The target is a RepB family plasmid replication initiator protein from Gammaproteobacteria.

Target sequence: MFNEHLPPLLYQLKQFIKYNLEHVKSFKNKYSMRVYEWLLKELTQRKTNKANVKISIDDFKFMLMLENNYHEYKLLNHWVLKPIAKDLNTYSNMNISIEKYGRPADSLVFQCELENQ

Starting nanobody, numbered sequentially along the chain: QVQLVESGGGLVQPRGSLRLSCAASGFTSSILIMSWYRQAPGKEREMVSTILIELGPTNYSDSVKGRFTISRDNAKNTVYLHMNSLKPEDTAVYYCNAASDLISPWGQGTQVTVSS

Modelled complex:
């Protein structure tokens, strides 16, 4: 029996990603897999290969268990955001760019596109 | 009211071919992922193939890559599993799964038997 605590869509999406290992095996940053899963879920739910996905910086850090780290945007960008973008753009079928939003920055916009096979 | 109906199973000789169908009905929200799983006697159910319905990407377990192809009918909530070069180890009950945001029901399964 599968893990009954996962939402149905997320479980099937994780199974899909598991068997597409060539995209994710080469990731060098430990947060890249979770961000790839999150963005693939967003694209799947929106039924599109291309979207702008907005998330608050607080929610983003919560997703990655970073609530107590990288309190300045420059540090978050240098140590987390840029490495994630490099991983996804280099080793996956998803192309992304990440922009800060707000003055001062309180949100991120992930512009993402999934390549067709 | 929600139904997944598999069909197309049967007895086939090694190196033979078979096409399974899974027709989905009664969903109130969009089907986002459809998958084929299989379970042989005494074994755990394992993923065979998955398709992200609207996005298009497909995936396969290593044991079936190059032999099986998943496809969908764009006009219907139906997916197919085209099975070629069948082996005795492909013998199993094949189950269809369809996932929306809210539910991910299973079909009752269709038996595929590859005789030696």
């Amino acid at each position: 029996m599968f893990n009954e605590h996962l939402p149905p869509l997320l479980y099937q999406l994780k199974q899909f990603i598991k068997y597409n290992l060539e995209h994710v095996k080469s990731f060098k940053n430990k947060y890249s897999m979770r961000v790839y899963e999150w963005l693939l879920k967003e694209l799947t739910q929106r039924k599109t290969n291309k979207a702008n996905v907005k998330i608050s910086i607080d929610d983003f850090k919560f997703m990655l268990m970073l609530e107590n780290n990288y309190h300045e945007y420059k540090l978050l960008n240098h140590w987390v955001l840029k490495p994630i973008a490099k991983d996804l753009n280099t080793y996956s079928n998803m192309n992304i760019s990440i922009e800060k939003y707000g003055r001062p920055a309180d949100s991120l916009v992930f512009q993402c596109e999934l390549e067709n096979q | 009211q929600v139904q997944l109906v598999e069909s197309g199973g049967g007895l086939v000789q090694p190196r033979g071919s078979l096409r399974l169908s899974c027709a989905a009905s009664g969903f109130t929200s969009s089907i986002l992922i459809m998958s084929w799983y299989r379970q042989a006697p005494g074994k755990e159910r394992e993923m065979v193939s998955t398709i992200l319905i609207e996005l298009g990407p497909t995936n396969y377990s290593d044991s079936v890559k190059g032999r099986f192809t998943i496809s969908r009918d764009n006009a219907k909530n139906t997916v197919y599993l085209h099975m070629n070069s069948l082996k005795p180890e492909d013998t199993a009950v094949y189950y269809c799964n369809a996932a929306s945001d809210l539910i991910s029901p299973w079909g009752q399964g269709t038996q595929v038997t590859v005789s030696s």

All complexes here are computer models, and every binding outcome is a prediction drawn from them.

## Round 1: Ile33, Pro57, Asn97

What do I33M, P57L and N97L do to the starting nanobody? They are predicted to be beneficial, and this variant becomes the parent. Met33 in CDR1 keeps isoleucine's contacts with target Leu9, Gln12 and Leu13. In CDR2, Leu57 rests against target Leu114, which proline only grazed, while CDR3's Leu97 trades a hydrogen bond to target Gln12 for packing. Added nonpolar contact may explain the joint gain.

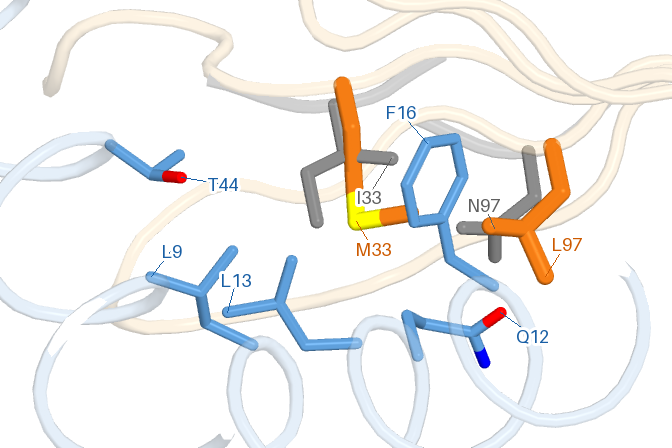
I33M and N97L beside target Leu9, Gln12 and Leu13, with old side chains gray, new ones orange and target residues blue. Only one of the repeated predictions is pictured each time, with dashes for its possible hydrogen bonds; the text counts only contacts that most of the models share.

## Round 2: Leu55, Ile103

How do L55H and I103L fare? The predicted effect is negative, so the parent stays. In CDR2, Leu55 nestles among target Leu43, Thr44, Lys47, Thr48 and Leu114. Histidine hydrogen-bonds to target Thr44 and Asn49 but gives up packing on Lys47 and Thr48, apparently a poor exchange. Binder residue 103 only brushes target Pro8 either way.

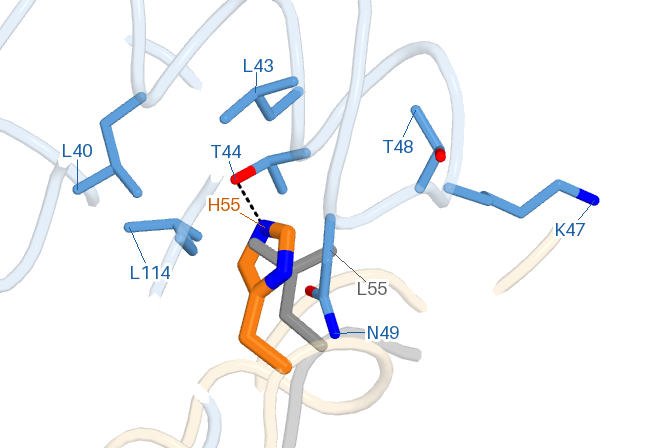
L55H among target Leu43, Thr44, Lys47, Thr48 and Asn49.

## Round 3: Leu32, Thr50, Asn59

What follows from L32F, T50N and N59Q? The set is predicted to be strongly deleterious and is discarded. No reliable pose emerges, so only the parent offers clues: Leu32 lies against target Leu9, Gln45 and Lys47, while Thr50 and Asn59 meet target Phe16. Larger replacements may crowd these contacts.

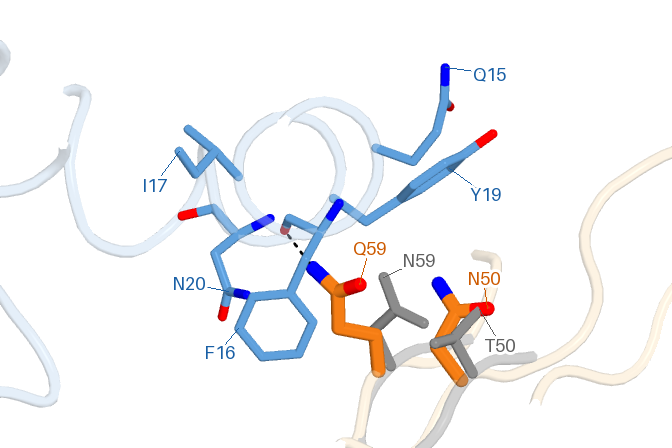
N59Q and T50N near target Phe16, Tyr19 and Asn20.

## Round 4: Leu55, Ser100, Leu102

What happens with L55R, S100T and L102G? The variant is predicted to bind much more weakly, has no dependable placement, and is dropped. Binder Ser100 and Leu102 hardly reach the target, making Arg55 the likeliest cause: it would bring positive charge to a largely nonpolar site beside target Lys47.

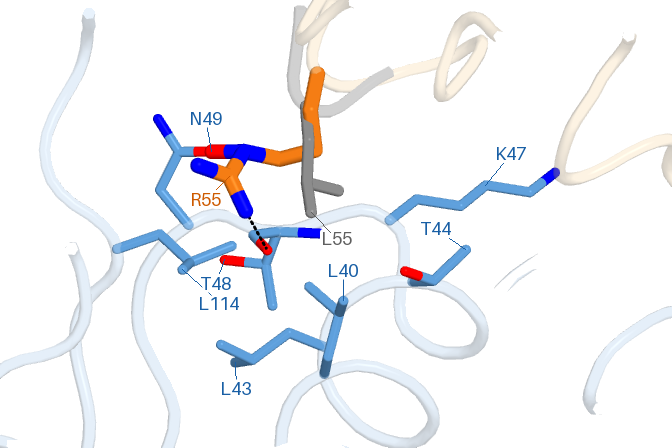
L55R near target Leu43, Lys47 and Leu114.

## Round 5: Asn59, Leu97

What is the effect of N59G with L97N? The pair is predicted to be beneficial and gives the new parent. Gly59 surrenders asparagine's hydrogen bond to the backbone of target Phe16, and the restored Asn97 only skims target Gln12. However, framework Met47 now packs against target Gln15 and Phe16, and framework Tyr37 regains a hydrogen bond to target Gln12. Removing a side chain may let the framework settle closer.

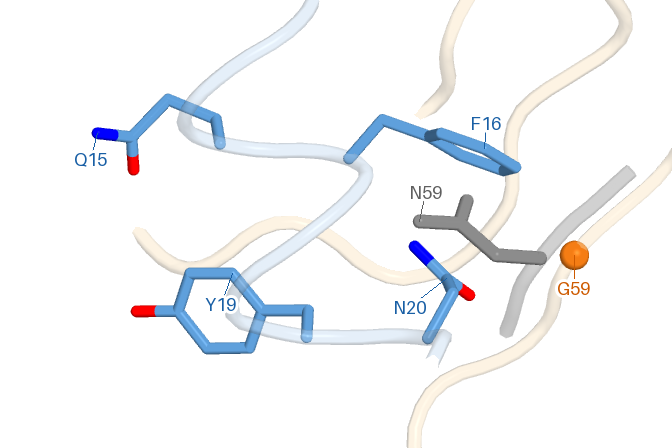
N59G beside target Gln15, Phe16, Tyr19 and Asn20.

## Round 6: Glu54, Leu55, Asp101

How does the parent respond to E54Q, L55P and D101G? The predicted effect is strongly negative, and none is kept. The model cannot settle on a pose. Proline would shorten Leu55's reach and constrain CDR2, while glycine removes the side chain through which CDR3's Asp101 hydrogen-bonds to target Gln45. Either could outweigh whatever Gln54 does beside target Lys47.

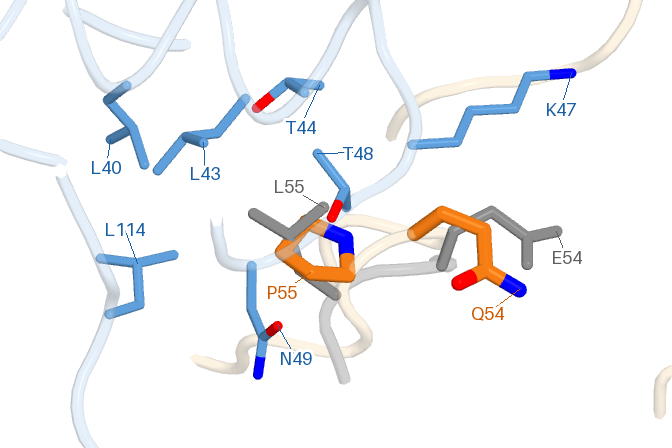
L55P and E54Q near target Thr44, Lys47 and Asn49.

## Round 7: Thr50, Ala99, Ser104

What do T50Y, A99Y and S104Y produce? They are predicted to be highly deleterious, leaving the parent in place. The variant's position is unresolved. Binder Thr50 already touches target Phe16, and Ala99 and Ser104 lie by the target's Pro8 to Gln12 stretch, so the rings may lack room.

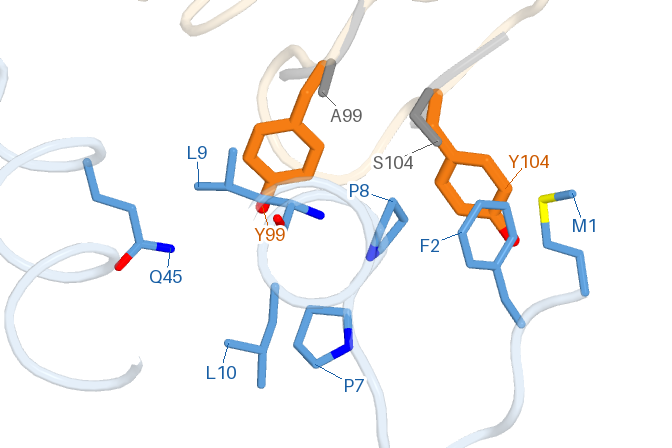
S104Y and A99Y near target Pro8 and Leu9, with the variant laid onto the parent's pose.

## Round 8: Leu52, Glu54, Ala99

What comes of L52F, E54Q and A99S? The variant is predicted to bind more tightly and becomes the parent. In CDR2, Leu52 reached target Leu13 and Leu40; phenylalanine also reaches Phe16 and Thr44, plausibly filling this hydrophobic patch better. Gln54 still lies against target Lys47, and Ser99 remains marginal. Binder Leu32 also gains contact with target Thr44, and Leu55's backbone hydrogen-bonds to target Asn49. The ring is the likeliest contributor, though it is not tested alone.

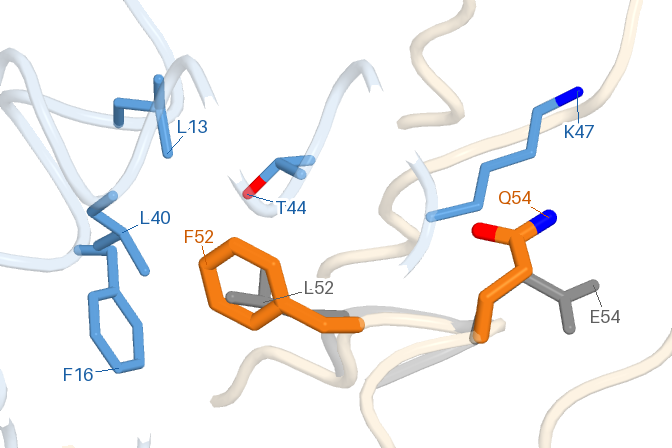
L52F and E54Q with target Leu13, Phe16, Leu40, Thr44 and Lys47.

## Round 9: Ser35, Phe52, Ser100

How do S35I, F52H and S100E compare with the parent? Predicted binding is far weaker, without a trustworthy pose, and they are set aside. Histidine keeps a ring at binder position 52 but is probably too polar for target Leu13, Phe16 and Leu40. Binder Ser35 and Ser100 make little or no contact, though their larger replacements could also interfere.

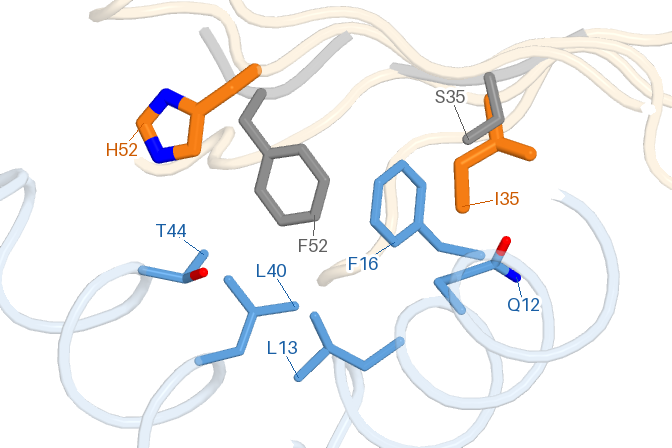
F52H and S35I near target Gln12, Leu13 and Phe16, with the variant laid onto the parent's pose.

## Round 10: Ser35, Leu57

What results from S35G and L57D? The predicted effect is sharply negative, so the parent stands. No credible complex forms in the model. Leu57 packs against target Phe16 in the parent, and a carboxylate would be costly to bury there. Gly35 might also loosen the nanobody's fold.

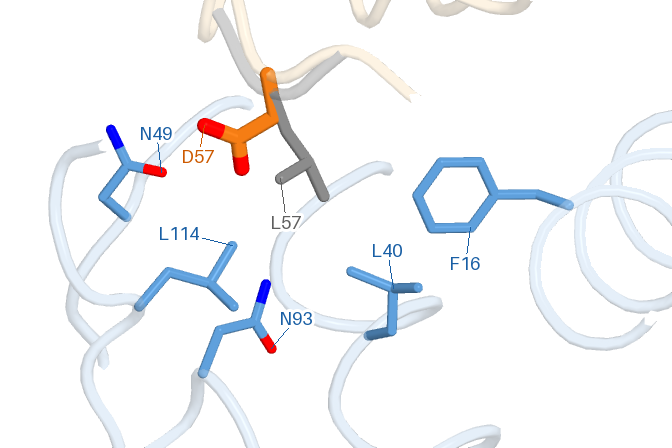
L57D near target Phe16 and Leu114, with the variant laid onto the parent's pose.

## Round 11: Met33, Thr50, Asn97

Where do M33A, T50Y and N97Q lead? They are predicted to be strongly deleterious and are not retained. The nanobody shifts: Ala33 meets target Phe16 instead of Leu9, Gln12 and Leu13, and Gln97 leaves target Gln12. Tyr50 finds new partners in target Asn20, Leu21 and Gln117, but binder Ser30 and Leu32 lose target Lys47. The new contacts seem unable to replace CDR1's original hold.

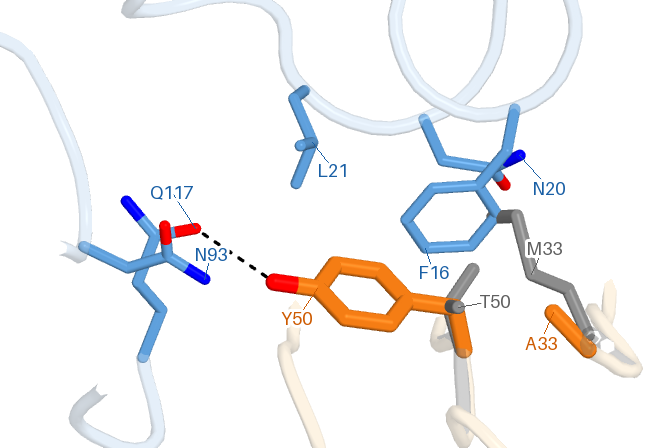
T50Y and M33A with target Phe16, Asn20, Leu21 and Gln117, the old binder laid onto the new pose.

## Round 12: Phe52, Gly59, Ser99

What do the reversions F52L, G59N and S99A do? The variant is predicted to bind much more weakly, so the parent remains. Leu52 lacks the ring's contacts with target Leu40 and Thr44. Asn59 recovers its hydrogen bond to target Phe16's backbone, but binder Met47 loses target Gln15 and Phe16, and binder Glu46 loses target Tyr19. With Ala99 still marginal, this supports the readings of rounds 5 and 8 without separating them.

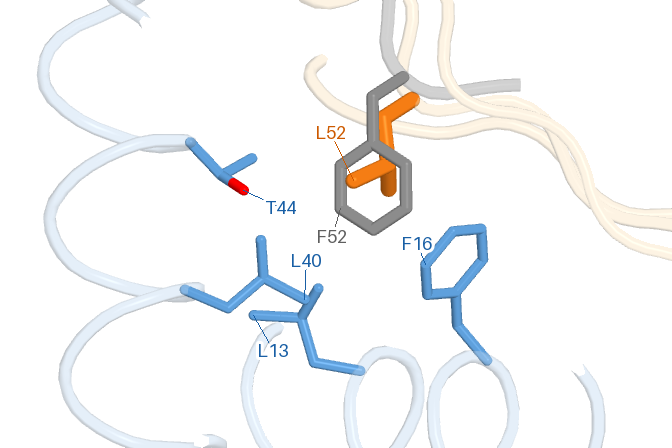
F52L facing target Leu13, Phe16, Leu40 and Thr44.

## Round 13: Gln54, Ser99, Ser100

What about Q54W, S99L and S100I? Their predicted effect is strongly negative, and they are discarded. Trp54 keeps contact with target Lys47, and Ile100 finds no stable partner. Leu99 now presses on target Pro8 and Leu9, but binder Leu32 and Met33 both lose that same leucine, suggesting that bulk in CDR3 displaces CDR1.

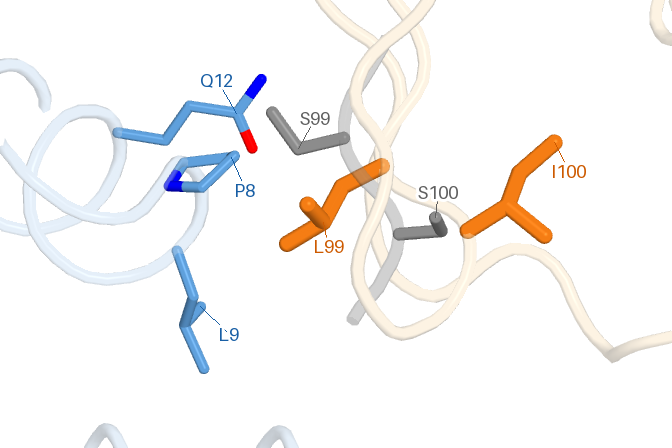
S99L and S100I near target Pro8, Leu9 and Gln12.

## Round 14: Leu32, Gly59

How does L32V combine with G59N? The pair is predicted to be highly deleterious and is dropped. The binding mode is uncertain, but valine may be too short to span target Leu9, Thr44 and Lys47 as Leu32 does. Binder Asn59, compatible with a pose in earlier designs, may again hold the framework away.

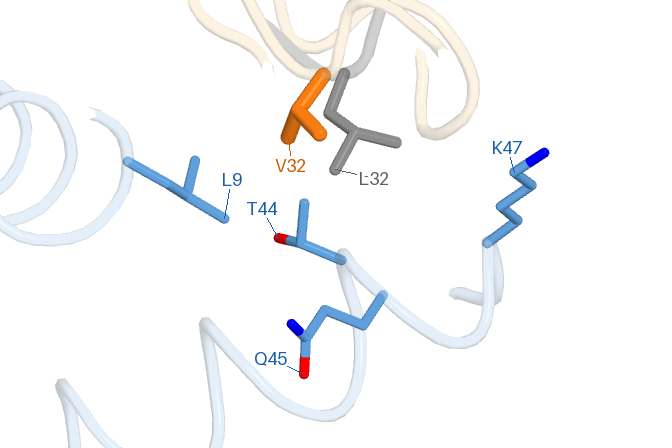
L32V near target Leu9, Thr44 and Lys47.

## Round 15: Ser30, Leu32

What do S30Y and L32I change? Predicted binding becomes far weaker, and the parent is kept. In CDR1, Tyr30 replaces serine's hydrogen bond to target Lys47 with packing, while Ile32 retains target Leu9 and Thr44 but loses Lys47. Binder Leu55 also leaves target Leu43 and Leu114, so disturbing one loop appears to unseat its neighbor.

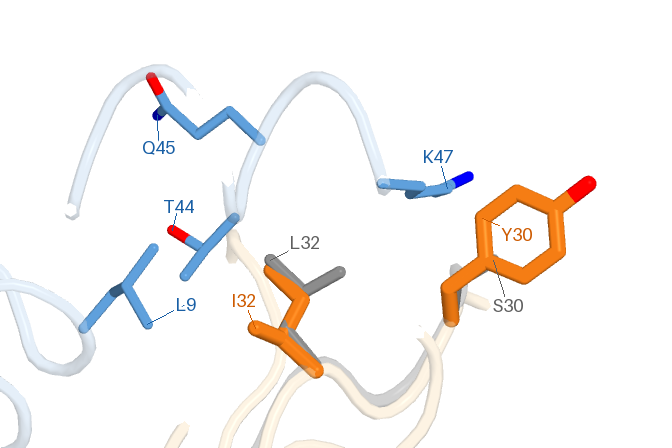
L32I and S30Y beside target Leu9, Thr44 and Lys47.

## Round 16: Phe52, Gly59, Ser104

What is the outcome of F52N, G59S and S104L? They are predicted to be strongly deleterious, yield no convincing pose, and go no further. Asn52 would put a small polar amide against target Leu13, Phe16 and Leu40, the most evident liability. Ser59 and Leu104 may also add unwanted bulk near target Phe16 and Pro8, respectively.

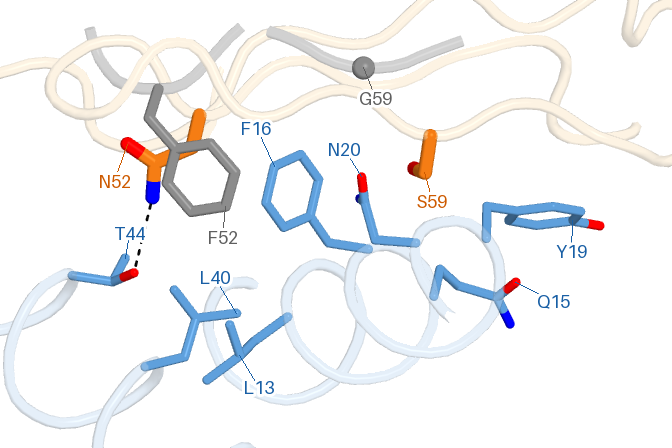
F52N and G59S near target Leu13, Phe16, Asn20 and Leu40.

## Round 17: Leu57, Ser99

How do L57I and S99Y perform? The predicted effect is heavily negative, so neither is carried forward. The nanobody cannot be placed reliably. Ile57 stays hydrophobic, though its branching may fit target Phe16 differently. Tyr99, also present in round 7, is the stronger suspect because it may crowd target Leu9 and Gln12.

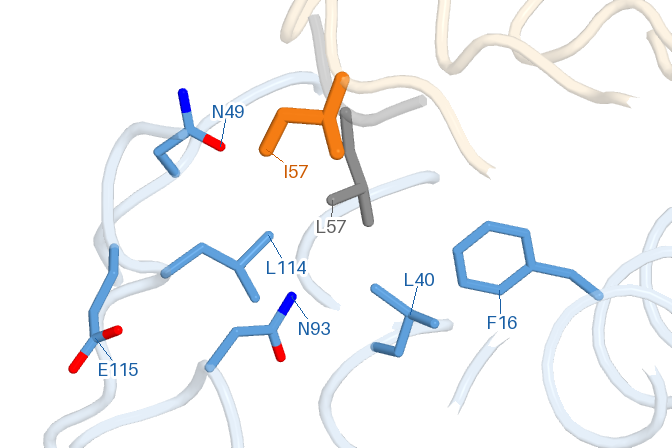
L57I near target Phe16 and Leu114, with the variant laid onto the parent's pose.

## Round 18: Ser35, Leu57, Ser100

What happens with S35G, L57F and S100L? The variant is predicted to bind far more weakly, leaving the parent unchanged. Phe57 contacts target Leu114 and Glu115 instead of Phe16, and Leu100 only grazes target Leu9. Gly35's backbone and binder Asn97 gain hydrogen bonds to target Gln12, but binder Leu32, Glu46 and Met47 lose target Thr44, Tyr19 and Phe16, respectively. The lost packing seems to matter more.

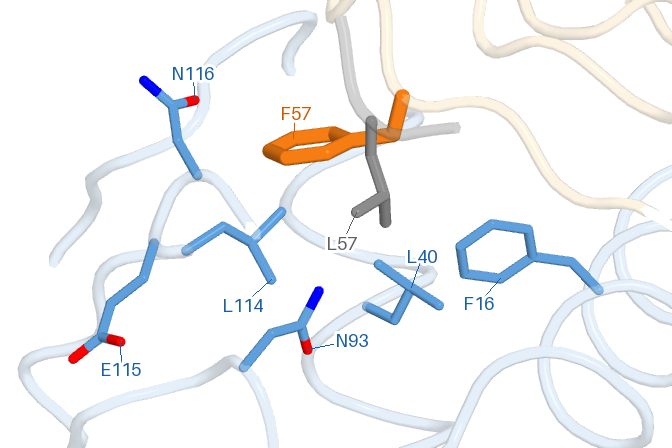
L57F near target Phe16, Leu114 and Glu115.

## Round 19: Ser35, Leu57

What do S35A and L57A do? They are predicted to be deleterious, and the parent stays. Binder residue 35 has no lasting target contact either way, while Ala57 falls short of target Phe16. Losing leucine's packing is the simplest explanation.

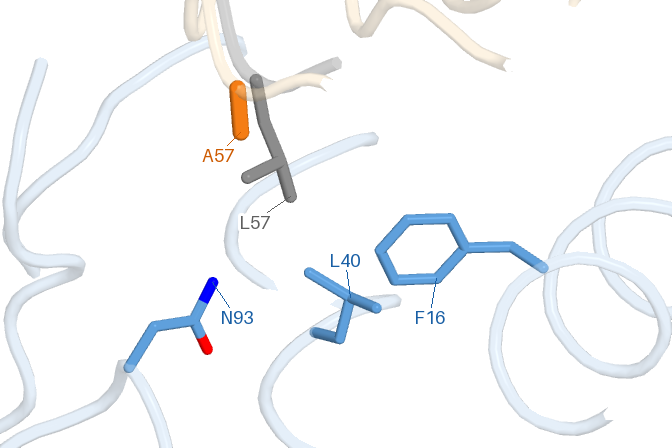
L57A near target Phe16, Leu40 and Asn93.

## What the target wants

The best design comes from round 8 and carries I33M, L52F, E54Q, P57L, N59G and A99S. It has a confidently modeled interface and is predicted to bind far more tightly than the starting nanobody.

Final sequence: QVQLVESGGGLVQPRGSLRLSCAASGFTSSILMMSWYRQAPGKEREMVSTIFIQLGLTGYSDSVKGRFTISRDNAKNTVYLHMNSLKPEDTAVYYCNASSDLISPWGQGTQVTVSS

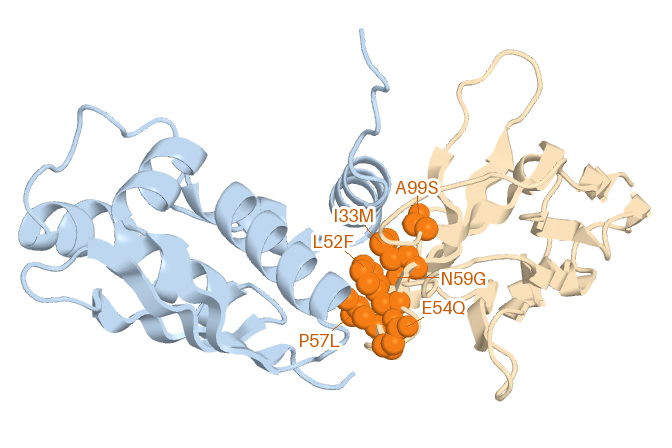
The final complex, with the target pale blue, the binder pale orange and side chains that differ from the start as orange spheres.

The predictions favor well-fitted hydrophobic side chains against the target's helices. In CDR2, Phe52 covers target Leu13, Phe16, Leu40 and Thr44; Leu55 lies between target Leu43, Lys47 and Leu114; and Thr50 and Leu57 meet target Phe16. In CDR1, Leu32 and Met33 share target Leu9. Glycine at binder position 59 appears to let framework Met47 approach the target.

Polar contacts complete the modeled interface: binder Ser30, Tyr37 and Asp101 hydrogen-bond to target Lys47, Gln12 and Gln45, respectively, and binder Lys65 forms a salt bridge with target Glu22.

Because substitutions came in groups, individual preferences remain inferences. The predictions argue against polar or charged residues at binder positions 52, 55 and 57, against bulk at 50, 99 and 104, and against reshaping Leu32 or Leu57. They also discourage trading established packing for extra hydrogen bonds.